# Fitting a helical minibinder to a DksA/TraR zinc finger protein

How does a small protein grip a surface where hydrophobic side chains lie among charged ones? It must cover the nonpolar atoms while leaving each charge either a partner or access to water. That is the problem posed by this site on the zinc finger DksA/TraR C4-type domain-containing protein from Catellatospora.

Target sequence: MNAEGETMTPETDAVDLTDLGRMLRQRHDDTAEQLRGLREQTGSVLAGESGSGDAADVGTLAVESSEQAALAAALAEQLARLRAAVARLDAGTFGVCERCGKQVPPVRLQVMPWVTHCVPCQSAAEKRR

Starting minibinder, 63 residues: QSEEEALRIVKSVAKYMEIDEAIRILRKELKKMGGDLDREFIRSLFEELLYLILRRARRARRQ

In silico complex, binder last:
């Protein structure tokens, strides 16, 4: 394996894929914890709901937590995107455009780790509409 | 390079500012960049800003 000691580990202005992976996992873990903490504030019923729970209990949680419910939904959406990105990281396909195979720019991956296409391929797909 | 500059701005405002002021500053700075950034990237910058501010607040509670 090529030498890790020759990398610019002590000083780097550019974020490499290893650093991006670490940042992604940290953001995933932080977001999951934020969502879990929010759900604990509004009661464990939301986290353990079986789908047909007591309507009075569900209604009470919704009334007490409408703003918290909106935040929880936003965090859950972000978490789903982060989980998909972590799955790609684990599979070894993180950062690679699914259409053309080119590497997505690191800065773009830091901001939007869930992207599956480079900018040109994404733009081409959007213009087909 | 506009994407790198925008991210640098996000990290800077997230360090010390409250969420409302950070959003105002980021909007102002992004407008100066013209239109080099696509909409999805801009939206995701604001999501990154929120994440960083919430992480800062969480770390402050631990001290």
């Amino acid at each position: 394996m090529n030498a890790e000691g020759e990398t610019m580990t002590p000083e780097t202005d550019a974020v490499d894929l290893t650093d991006l992976g670490r940042m992604l996992r940290q953001r995933h873990d932080d977001t999951a914890e934020q969502l879990r903490g929010l759900r604990e504030q509004t009661g464990s019923v939301l986290a353990g709901e079986s789908g047909s729970g007591d309507a009075a209990d569900v209604g009470t949680l919704a009334v007490e937590s409408s703003e918290q419910a909106a935040l929880a939904a936003a965090l859950a959406e972000q978490l789903a995107r982060l989980r998909a990105a972590v799955a790609r990281l684990d599979a070894g396909t993180f950062g690679v455009c699914e259409r053309c195979g080119k590497q997505v720019p690191p800065v773009r991956l830091q901001v939007m780790p869930w992207v599956t296409h480079c900018v040109p391929c994404q733009s081409a797909a959007e213009k087909r509409r | 390079q506009s994407e790198e500059e925008a991210l640098r701005i996000v990290k800077s405002v997230a360090k010390y500012m409250e969420i409302d002021e950070a959003i105002r500053i980021l909007r102002k700075e992004l407008k100066k960049m013209g239109g080099d950034l696509d909409r999805e990237f801009i939206r995701s910058l604001f999501e990154e800003l929120l994440y960083l501010i919430l992480r800062r607040a969480r770390r402050a509670r631990r001290q």

Every structure here is predicted, and every binding outcome is inferred from such models without any measurement.

The site includes the target's Val107, Val111 and Met112, bordered by Arg108, and a polar helical stretch bearing Arg27, Asp30, Glu33 and Gln34. Replacements are always in the binder, and each mutant is compared with the parent, meaning the best design so far.

## p.Glu4Ala and p.Lys11Leu

What happens when two charged residues in helix 1 become nonpolar? Predicted affinity decreases sharply. In the parent, Glu4 rests against target Val107 and Lys11 grazes target Gln110. The mutant cannot be placed reliably on the target, and these modest contacts do not explain so large a loss.

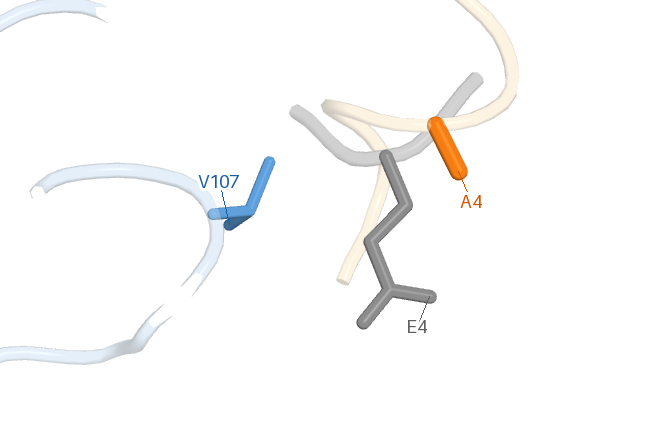
Replacement p.Glu4Ala is overlaid on the parent's pose near target Val107, with the old side chain gray, the new one orange and the target blue. The close-ups each come from a single predicted structure, whose polar contacts are dashed; the text counts only contacts that most of the models share.

## p.Glu3Trp and p.Leu45Phe

How do aromatic rings fare at position 3 in helix 1 and position 45 in helix 3? The predicted effect is strongly negative. Glu3 lies against target Val107 and forms a salt bridge with Arg108, while Leu45 meets target Val111. No dependable binding mode remains. Lost charge pairing and crowding are both plausible causes.

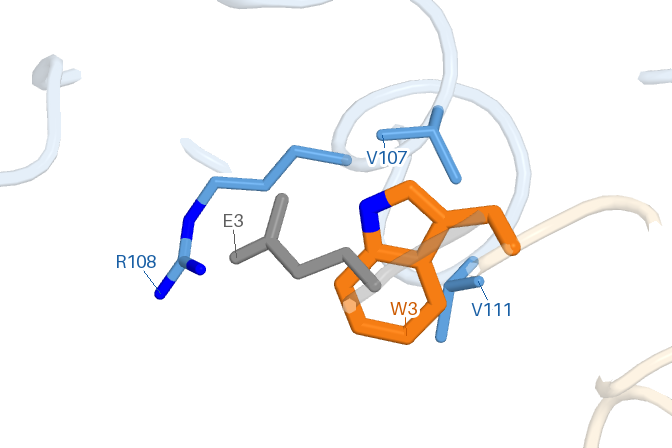
Replacement p.Glu3Trp is overlaid on the parent's pose beside target Val107, Arg108 and Val111.

## p.Glu3Gln, p.Leu7Tyr and p.Ser44Asp

What if Glu3 loses its charge, Leu7 becomes aromatic and Ser44 turns acidic? This is predicted to destabilize the complex greatly, leaving its geometry uncertain. In the parent, Leu7 of helix 1 contacts target Val107, Gln110 and Val111, and Ser44 of helix 3 contacts target Val111 and Met112. A carboxylate against those nonpolar groups could be costly to desolvate, although any of the replacements may contribute.

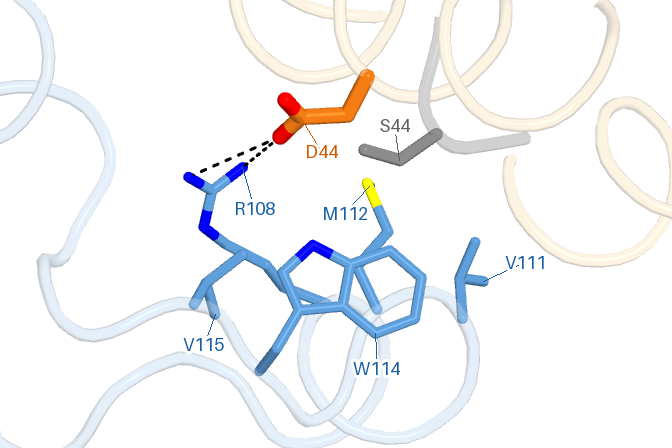
Replacement p.Ser44Asp appears with target Val111, Met112 and Trp114.

## p.Glu3Asp, p.Glu4Phe and p.Glu47Asn

What follows from replacing these three glutamates? Predicted affinity decreases. Asp3 and Phe4 still touch target Val107, but the shorter acid at position 3 no longer pairs with target Arg108. In helix 3, Asn47 lies against target Gln78, giving up Glu47's salt bridge to target Arg81. The result suggests that both reach and charge matter around these arginines.

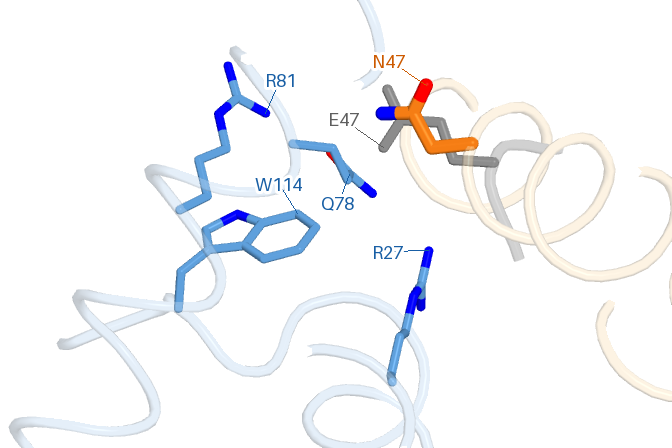
Replacement p.Glu47Asn appears with target Arg27, Gln78, Arg81 and Trp114.

## p.Glu3Arg and p.Asp38Glu

Suppose the charge at position 3 is reversed and the acid at loop position 38 lengthened: what then? The predicted effect is negative and large. Both original residues form salt bridges with target Arg108, which Arg3 would be expected to repel. That remains an inference, since the mutant has no trustworthy bound structure.

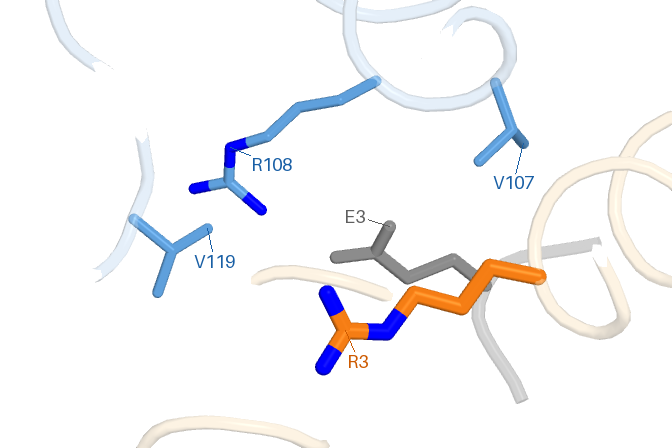
Replacement p.Glu3Arg is overlaid on the parent's pose near target Val107 and Arg108.

## p.Glu3Gln, p.Leu7Ala and p.Leu45Gly

How does the binder respond to a neutral residue 3 and two trimmed leucines? Its predicted affinity decreases steeply, and its placement becomes unclear. Both leucines normally cover target Val111, so the mutant probably sacrifices hydrophobic burial along with Glu3's pairing to target Arg108. Glycine may also loosen helix 3.

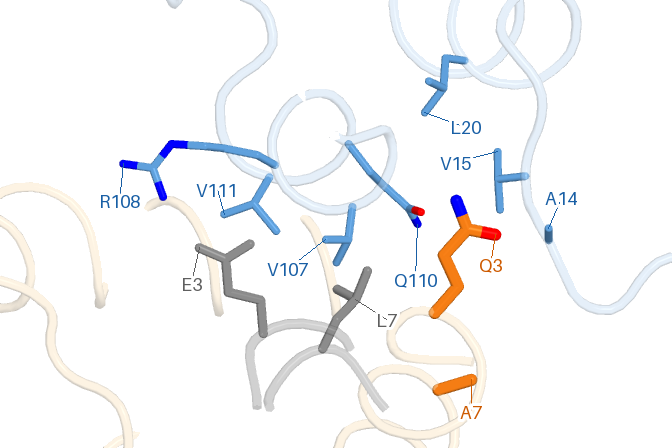
Replacements p.Leu7Ala and p.Glu3Gln are overlaid on the parent's pose near target Val107, Arg108, Gln110 and Val111.

## p.Lys11Gln and p.Glu48Ile

What comes of removing the charges at position 11 and at position 48 in helix 3? This is predicted to stabilize the complex, and the mutant becomes the parent. Gln11 only brushes target Gln110, as lysine does. Ile48 trades a salt bridge with target Arg27 for packing against Arg27 and Val111, while binder Glu47 gains contact with target Gln78. Wider hydrophobic coverage is the likely benefit, though neither replacement is tested alone.

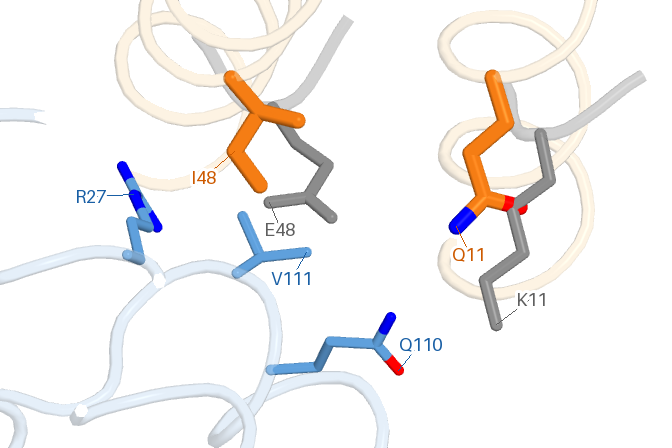
Replacements p.Glu48Ile and p.Lys11Gln appear with target Arg27, Gln110 and Val111.

## p.Phe41Val and p.Arg55Asn

What do smaller side chains do at these helix 3 positions? They are predicted to destabilize the complex severely, and no reliable arrangement emerges. The parent's Phe41 spans target Arg108, Val111 and Met112, whereas Arg55 scarcely reaches target Asp30 and Gln34. Loss of the broad ring is therefore the likelier cause.

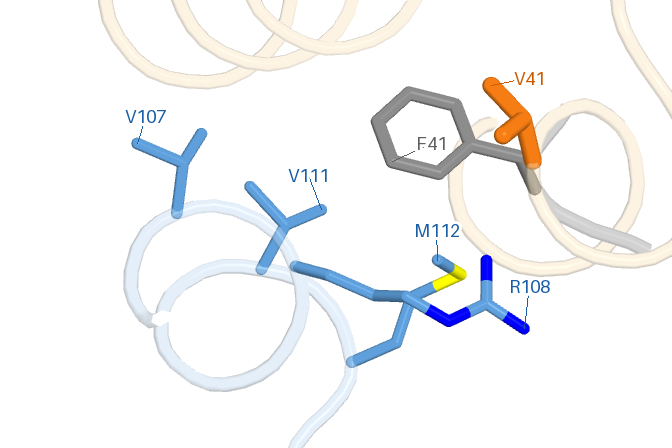
Replacement p.Phe41Val appears with target Val107, Arg108, Val111 and Met112.

## p.Asp38Tyr and p.Tyr51Gln

What if the loop gains a tyrosine while helix 3 loses one? The predicted effect is strongly negative, with no convincing docked structure. In the parent, Asp38 pairs with target Arg108. Tyr51 lies against target Arg27 and Asp30, hydrogen bonds to Asp30 and has a backbone hydrogen bond with target Gln34. Losing either the acid or the ring could account for the result.

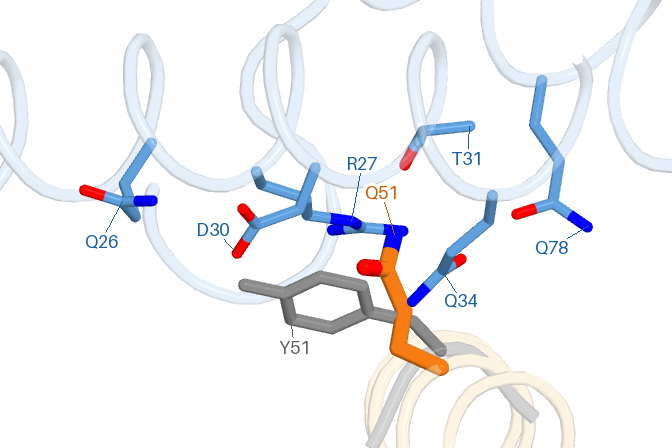
Replacement p.Tyr51Gln is overlaid on the parent's pose near target Arg27, Asp30 and Gln34.

## p.Leu50Gly and p.Arg58Lys

How do a glycine and a different base affect helix 3? Predicted affinity is essentially unchanged, so the parent stays. Gly50 loses the leucine's contact with target Leu71, while Lys58 forms a salt bridge with target Glu33 in place of the arginine's packing. The changes may offset each other, or both may matter little.

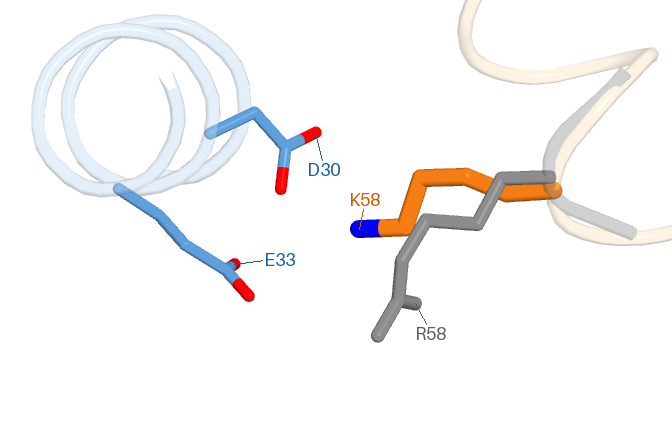
Replacement p.Arg58Lys appears near target Asp30 and Glu33, with the parent overlaid on the mutant's pose.

## p.Glu4Asp, p.Ser44Gly and p.Ile48Leu

What results from shortening residues 4 and 44 and moving the branch point of residue 48? Predicted affinity increases, and all three replacements are carried forward. Asp4 keeps contact with target Val107. Ser44 sits against target Val111, Met112 and Trp114, whereas Gly44 only skims the first two. Leu48 retains target Val111 but loses Arg27. Binder Leu7 and Glu40 also ease away from target Val111 and Met112, respectively.

These losses do not explain the gain. Glycine may relieve a tight fit, or leucine may suit the helix better than β-branched isoleucine.

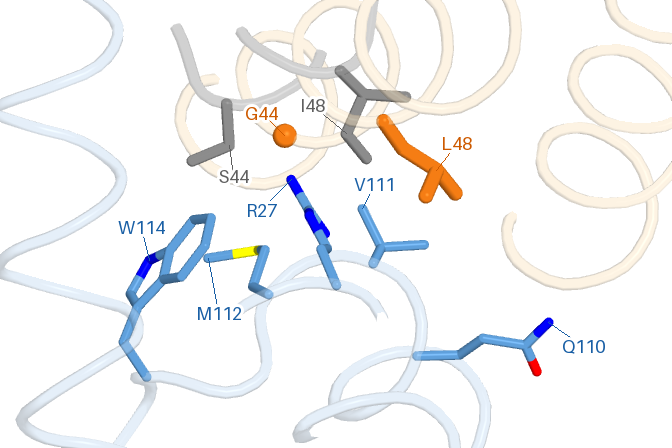
Replacements p.Ile48Leu and p.Ser44Gly appear with target Arg27, Val111, Met112 and Trp114.

## p.Leu48Met and p.Arg62Tyr

What about methionine at 48 and tyrosine near the end of helix 3? The predicted effect is about neutral, and neither is kept. Met48 holds on to target Val111 and adds Gln110, while Tyr62 loses the arginine's glancing contact with target Glu33. Position 48 appears to accept several nonpolar shapes.

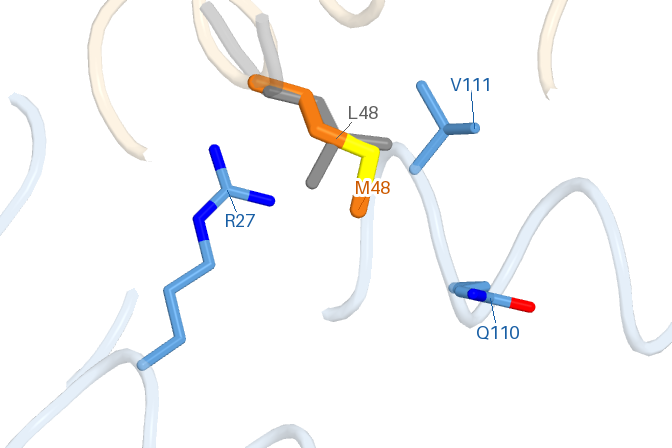
Replacement p.Leu48Met appears with target Arg27, Gln110 and Val111.

## p.Leu7Tyr and p.Gly44Arg

How does added bulk at positions 7 and 44 fare? Predicted affinity decreases markedly. Tyr7 keeps the contacts with target Val107 and Gln110, even adding a hydrogen bond to the latter. Arg44 reaches target Met112 and Trp114 but brings its positive charge near Arg81. Elsewhere, Glu3 parts from target Val107, Phe41 from target Arg108, and Arg43 from its salt bridge with target Glu77. Repulsion and crowding plausibly outweigh the new contacts.

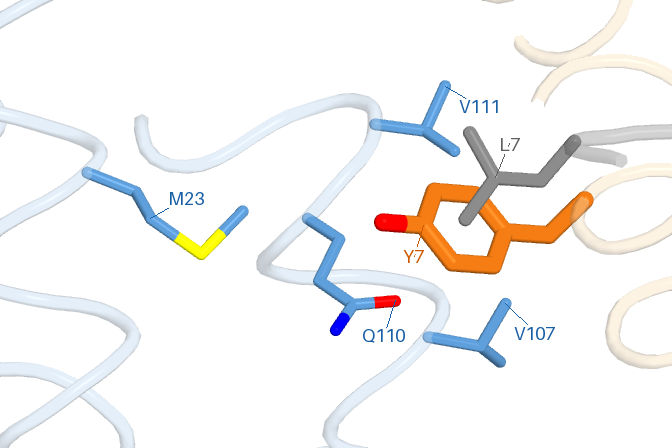
Replacement p.Leu7Tyr appears with target Val107, Gln110 and Val111.

## p.Phe41Met, p.Leu45Val and p.Arg55Lys

What do three fairly conservative replacements in helix 3 do together? They are predicted to destabilize the complex greatly. Met41 keeps target Val107, Arg108 and Val111 but loses Met112. Val45 hardly reaches target Val111, and binder Asp4 leaves target Val107. Lys55 gains a salt bridge with target Asp30, which apparently cannot make up for thinner hydrophobic packing.

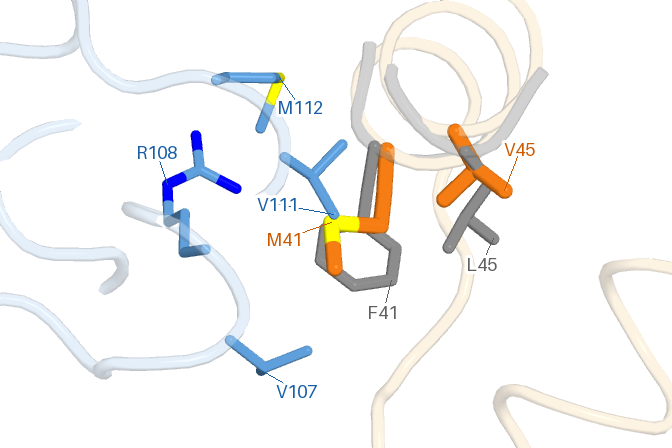
Replacements p.Phe41Met and p.Leu45Val appear with target Val107, Arg108, Val111 and Met112.

## p.Leu7Pro, p.Asp38Leu and p.Glu40Ser

What happens when proline enters helix 1 and two acids are removed? The predicted effect is heavily negative, and the binder has no well-defined position. Proline may distort the helix where Leu7 meets target Val107 and Gln110, and Leu38 cannot form the salt bridge to target Arg108. Glu40, in helix 3, only grazes target Met112 and seems the least likely cause.

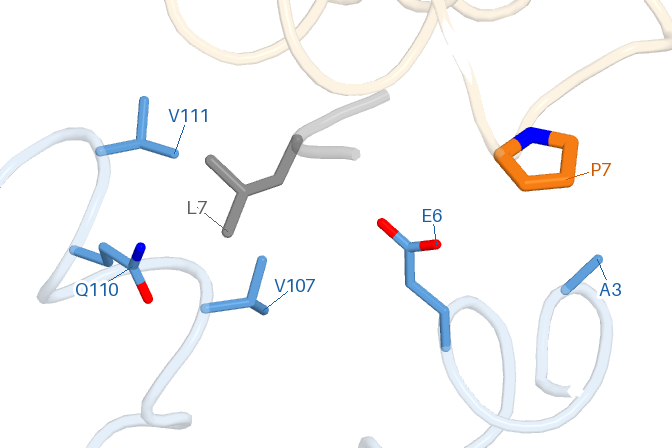
Replacement p.Leu7Pro is overlaid on the parent's pose near target Val107, Gln110 and Val111.

## p.Leu7Met and p.Phe41Met

How does methionine perform at both 7 and 41? Predicted affinity decreases. Met7 preserves the contacts with target Val107 and Gln110, while Met41 keeps target Arg108, Val111 and Met112 but loses Val107. Binder Glu3 and Asp4 also lose that valine, and Arg58 loses its salt bridge to target Glu33. Flexible chains may seat the binder less precisely than leucine and a rigid ring.

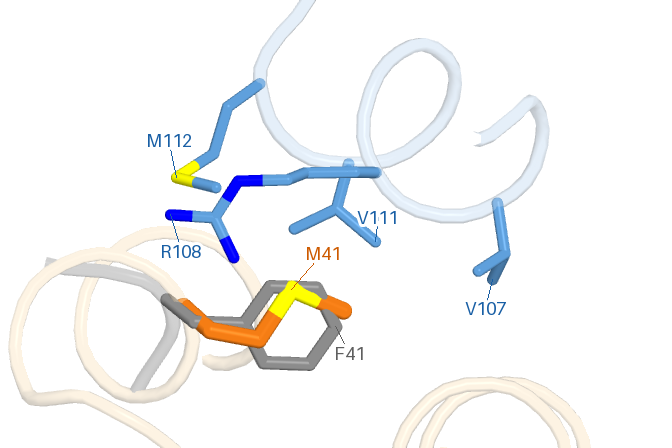
Replacement p.Phe41Met appears with target Val107, Arg108, Val111 and Met112.

## p.Lys31Arg and p.Leu54Trp

What is the effect of arginine in helix 2 and tryptophan in helix 3? The predicted effect is positive, and both pass into the parent. Residue 31 makes no lasting target contact in either form. Leu54 touches only target Gln34, whereas Trp54 spreads over Asp30, Glu33 and Gln34, although binder Arg58 gives up packing against Glu33. The broad indole, which suits a partly exposed polar surface, probably supplies the gain, but it is not tested alone.

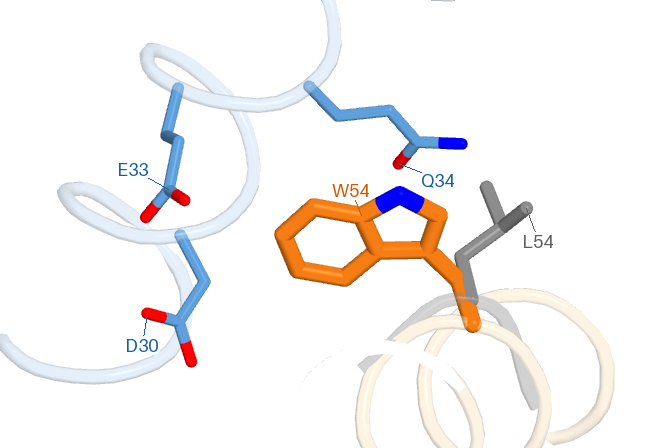
Replacement p.Leu54Trp appears with target Asp30, Glu33 and Gln34.

## p.Asp4Leu and p.Glu40Gln

What if positions 4 and 40 lose their negative charges? Predicted affinity stays about level, and the parent is retained. Leu4 makes less contact with target Val107 than aspartate does. Gln40 removes a like-charge approach to target Glu126 and settles against Met112. A small loss may balance a small gain.

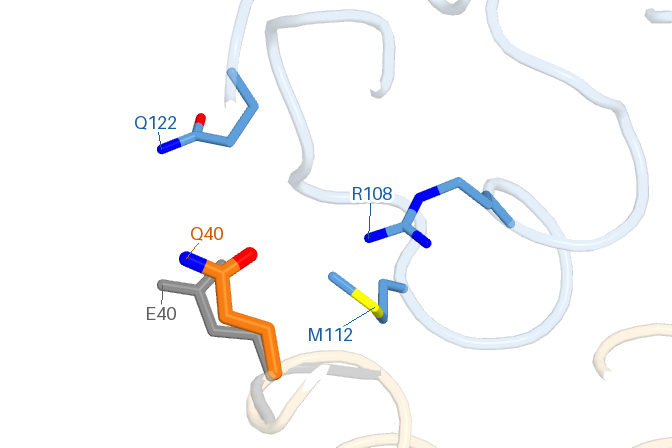
Replacement p.Glu40Gln appears with target Arg108, Met112 and Gln122.

## p.Glu40Pro and p.Phe41Ile

How do proline and isoleucine behave near the start of helix 3? They are predicted to destabilize the complex severely. Pro40 removes the charge near target Glu126 and just brushes Met112. Ile41 keeps target Val111 and Met112 but loses Arg108. Helix 1 seems to shift: Val10 now meets target Val107, Gln110 and Val111, while Glu3 stops packing against target Val107 and Arg108, and Asp4 leaves Val107. The phenyl ring may help set the binder's alignment.

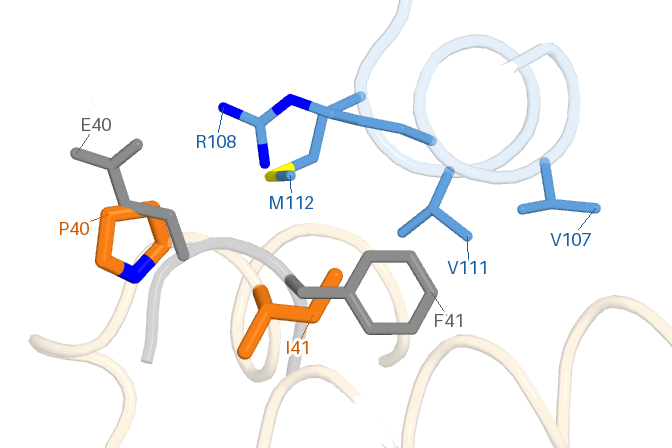
Replacements p.Phe41Ile and p.Glu40Pro appear with target Val107, Arg108, Val111 and Met112.

## The resulting design

The best design carries p.Glu4Asp, p.Lys11Gln, p.Lys31Arg, p.Ser44Gly, p.Glu48Leu and p.Leu54Trp. Its predicted affinity is far above that of the starting binder, and its interface is modelled with confidence.

Final sequence: QSEDEALRIVQSVAKYMEIDEAIRILRKELRKMGGDLDREFIRGLFELLLYLIWRRARRARRQ

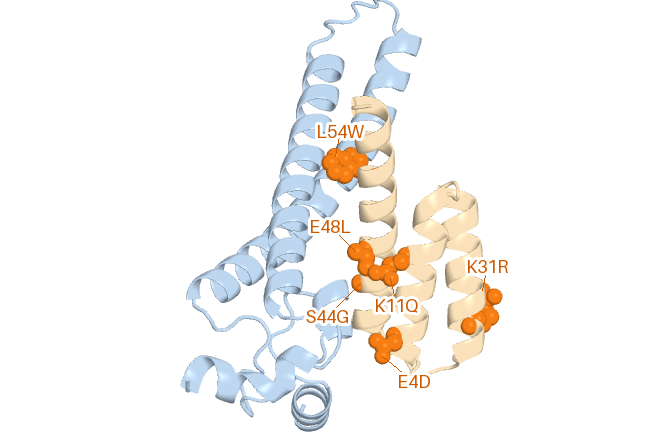
The final complex is shown with the target pale blue, the binder pale orange and side chains that differ from the start as orange spheres.

## What does this target want from a binder?

The predictions favor hydrophobic cover for target Val107, Val111 and Met112, supplied by binder Leu7, Phe41, Leu45 and a nonpolar residue 48, with a very small residue at 44. Around that patch they favor acids facing arginines: Glu3 and Asp38 for target Arg108, and Glu47 for target Arg81. Along the target's helix from Arg27 to Gln34, they favor the binder's broad aromatics Tyr51 and Trp54, with Arg58 and Arg62 pairing with nearby acids. Binder positions 4, 40, 50, 58 and 62 tolerate some variation.

The predictions disfavor removing the ring at 41, reshaping the leucines at 7 and 45, placing a charge at 44 and disturbing the acids around target Arg108. Because these replacements always come in combinations, the case against each is an inference, strongest where different mutants point the same way.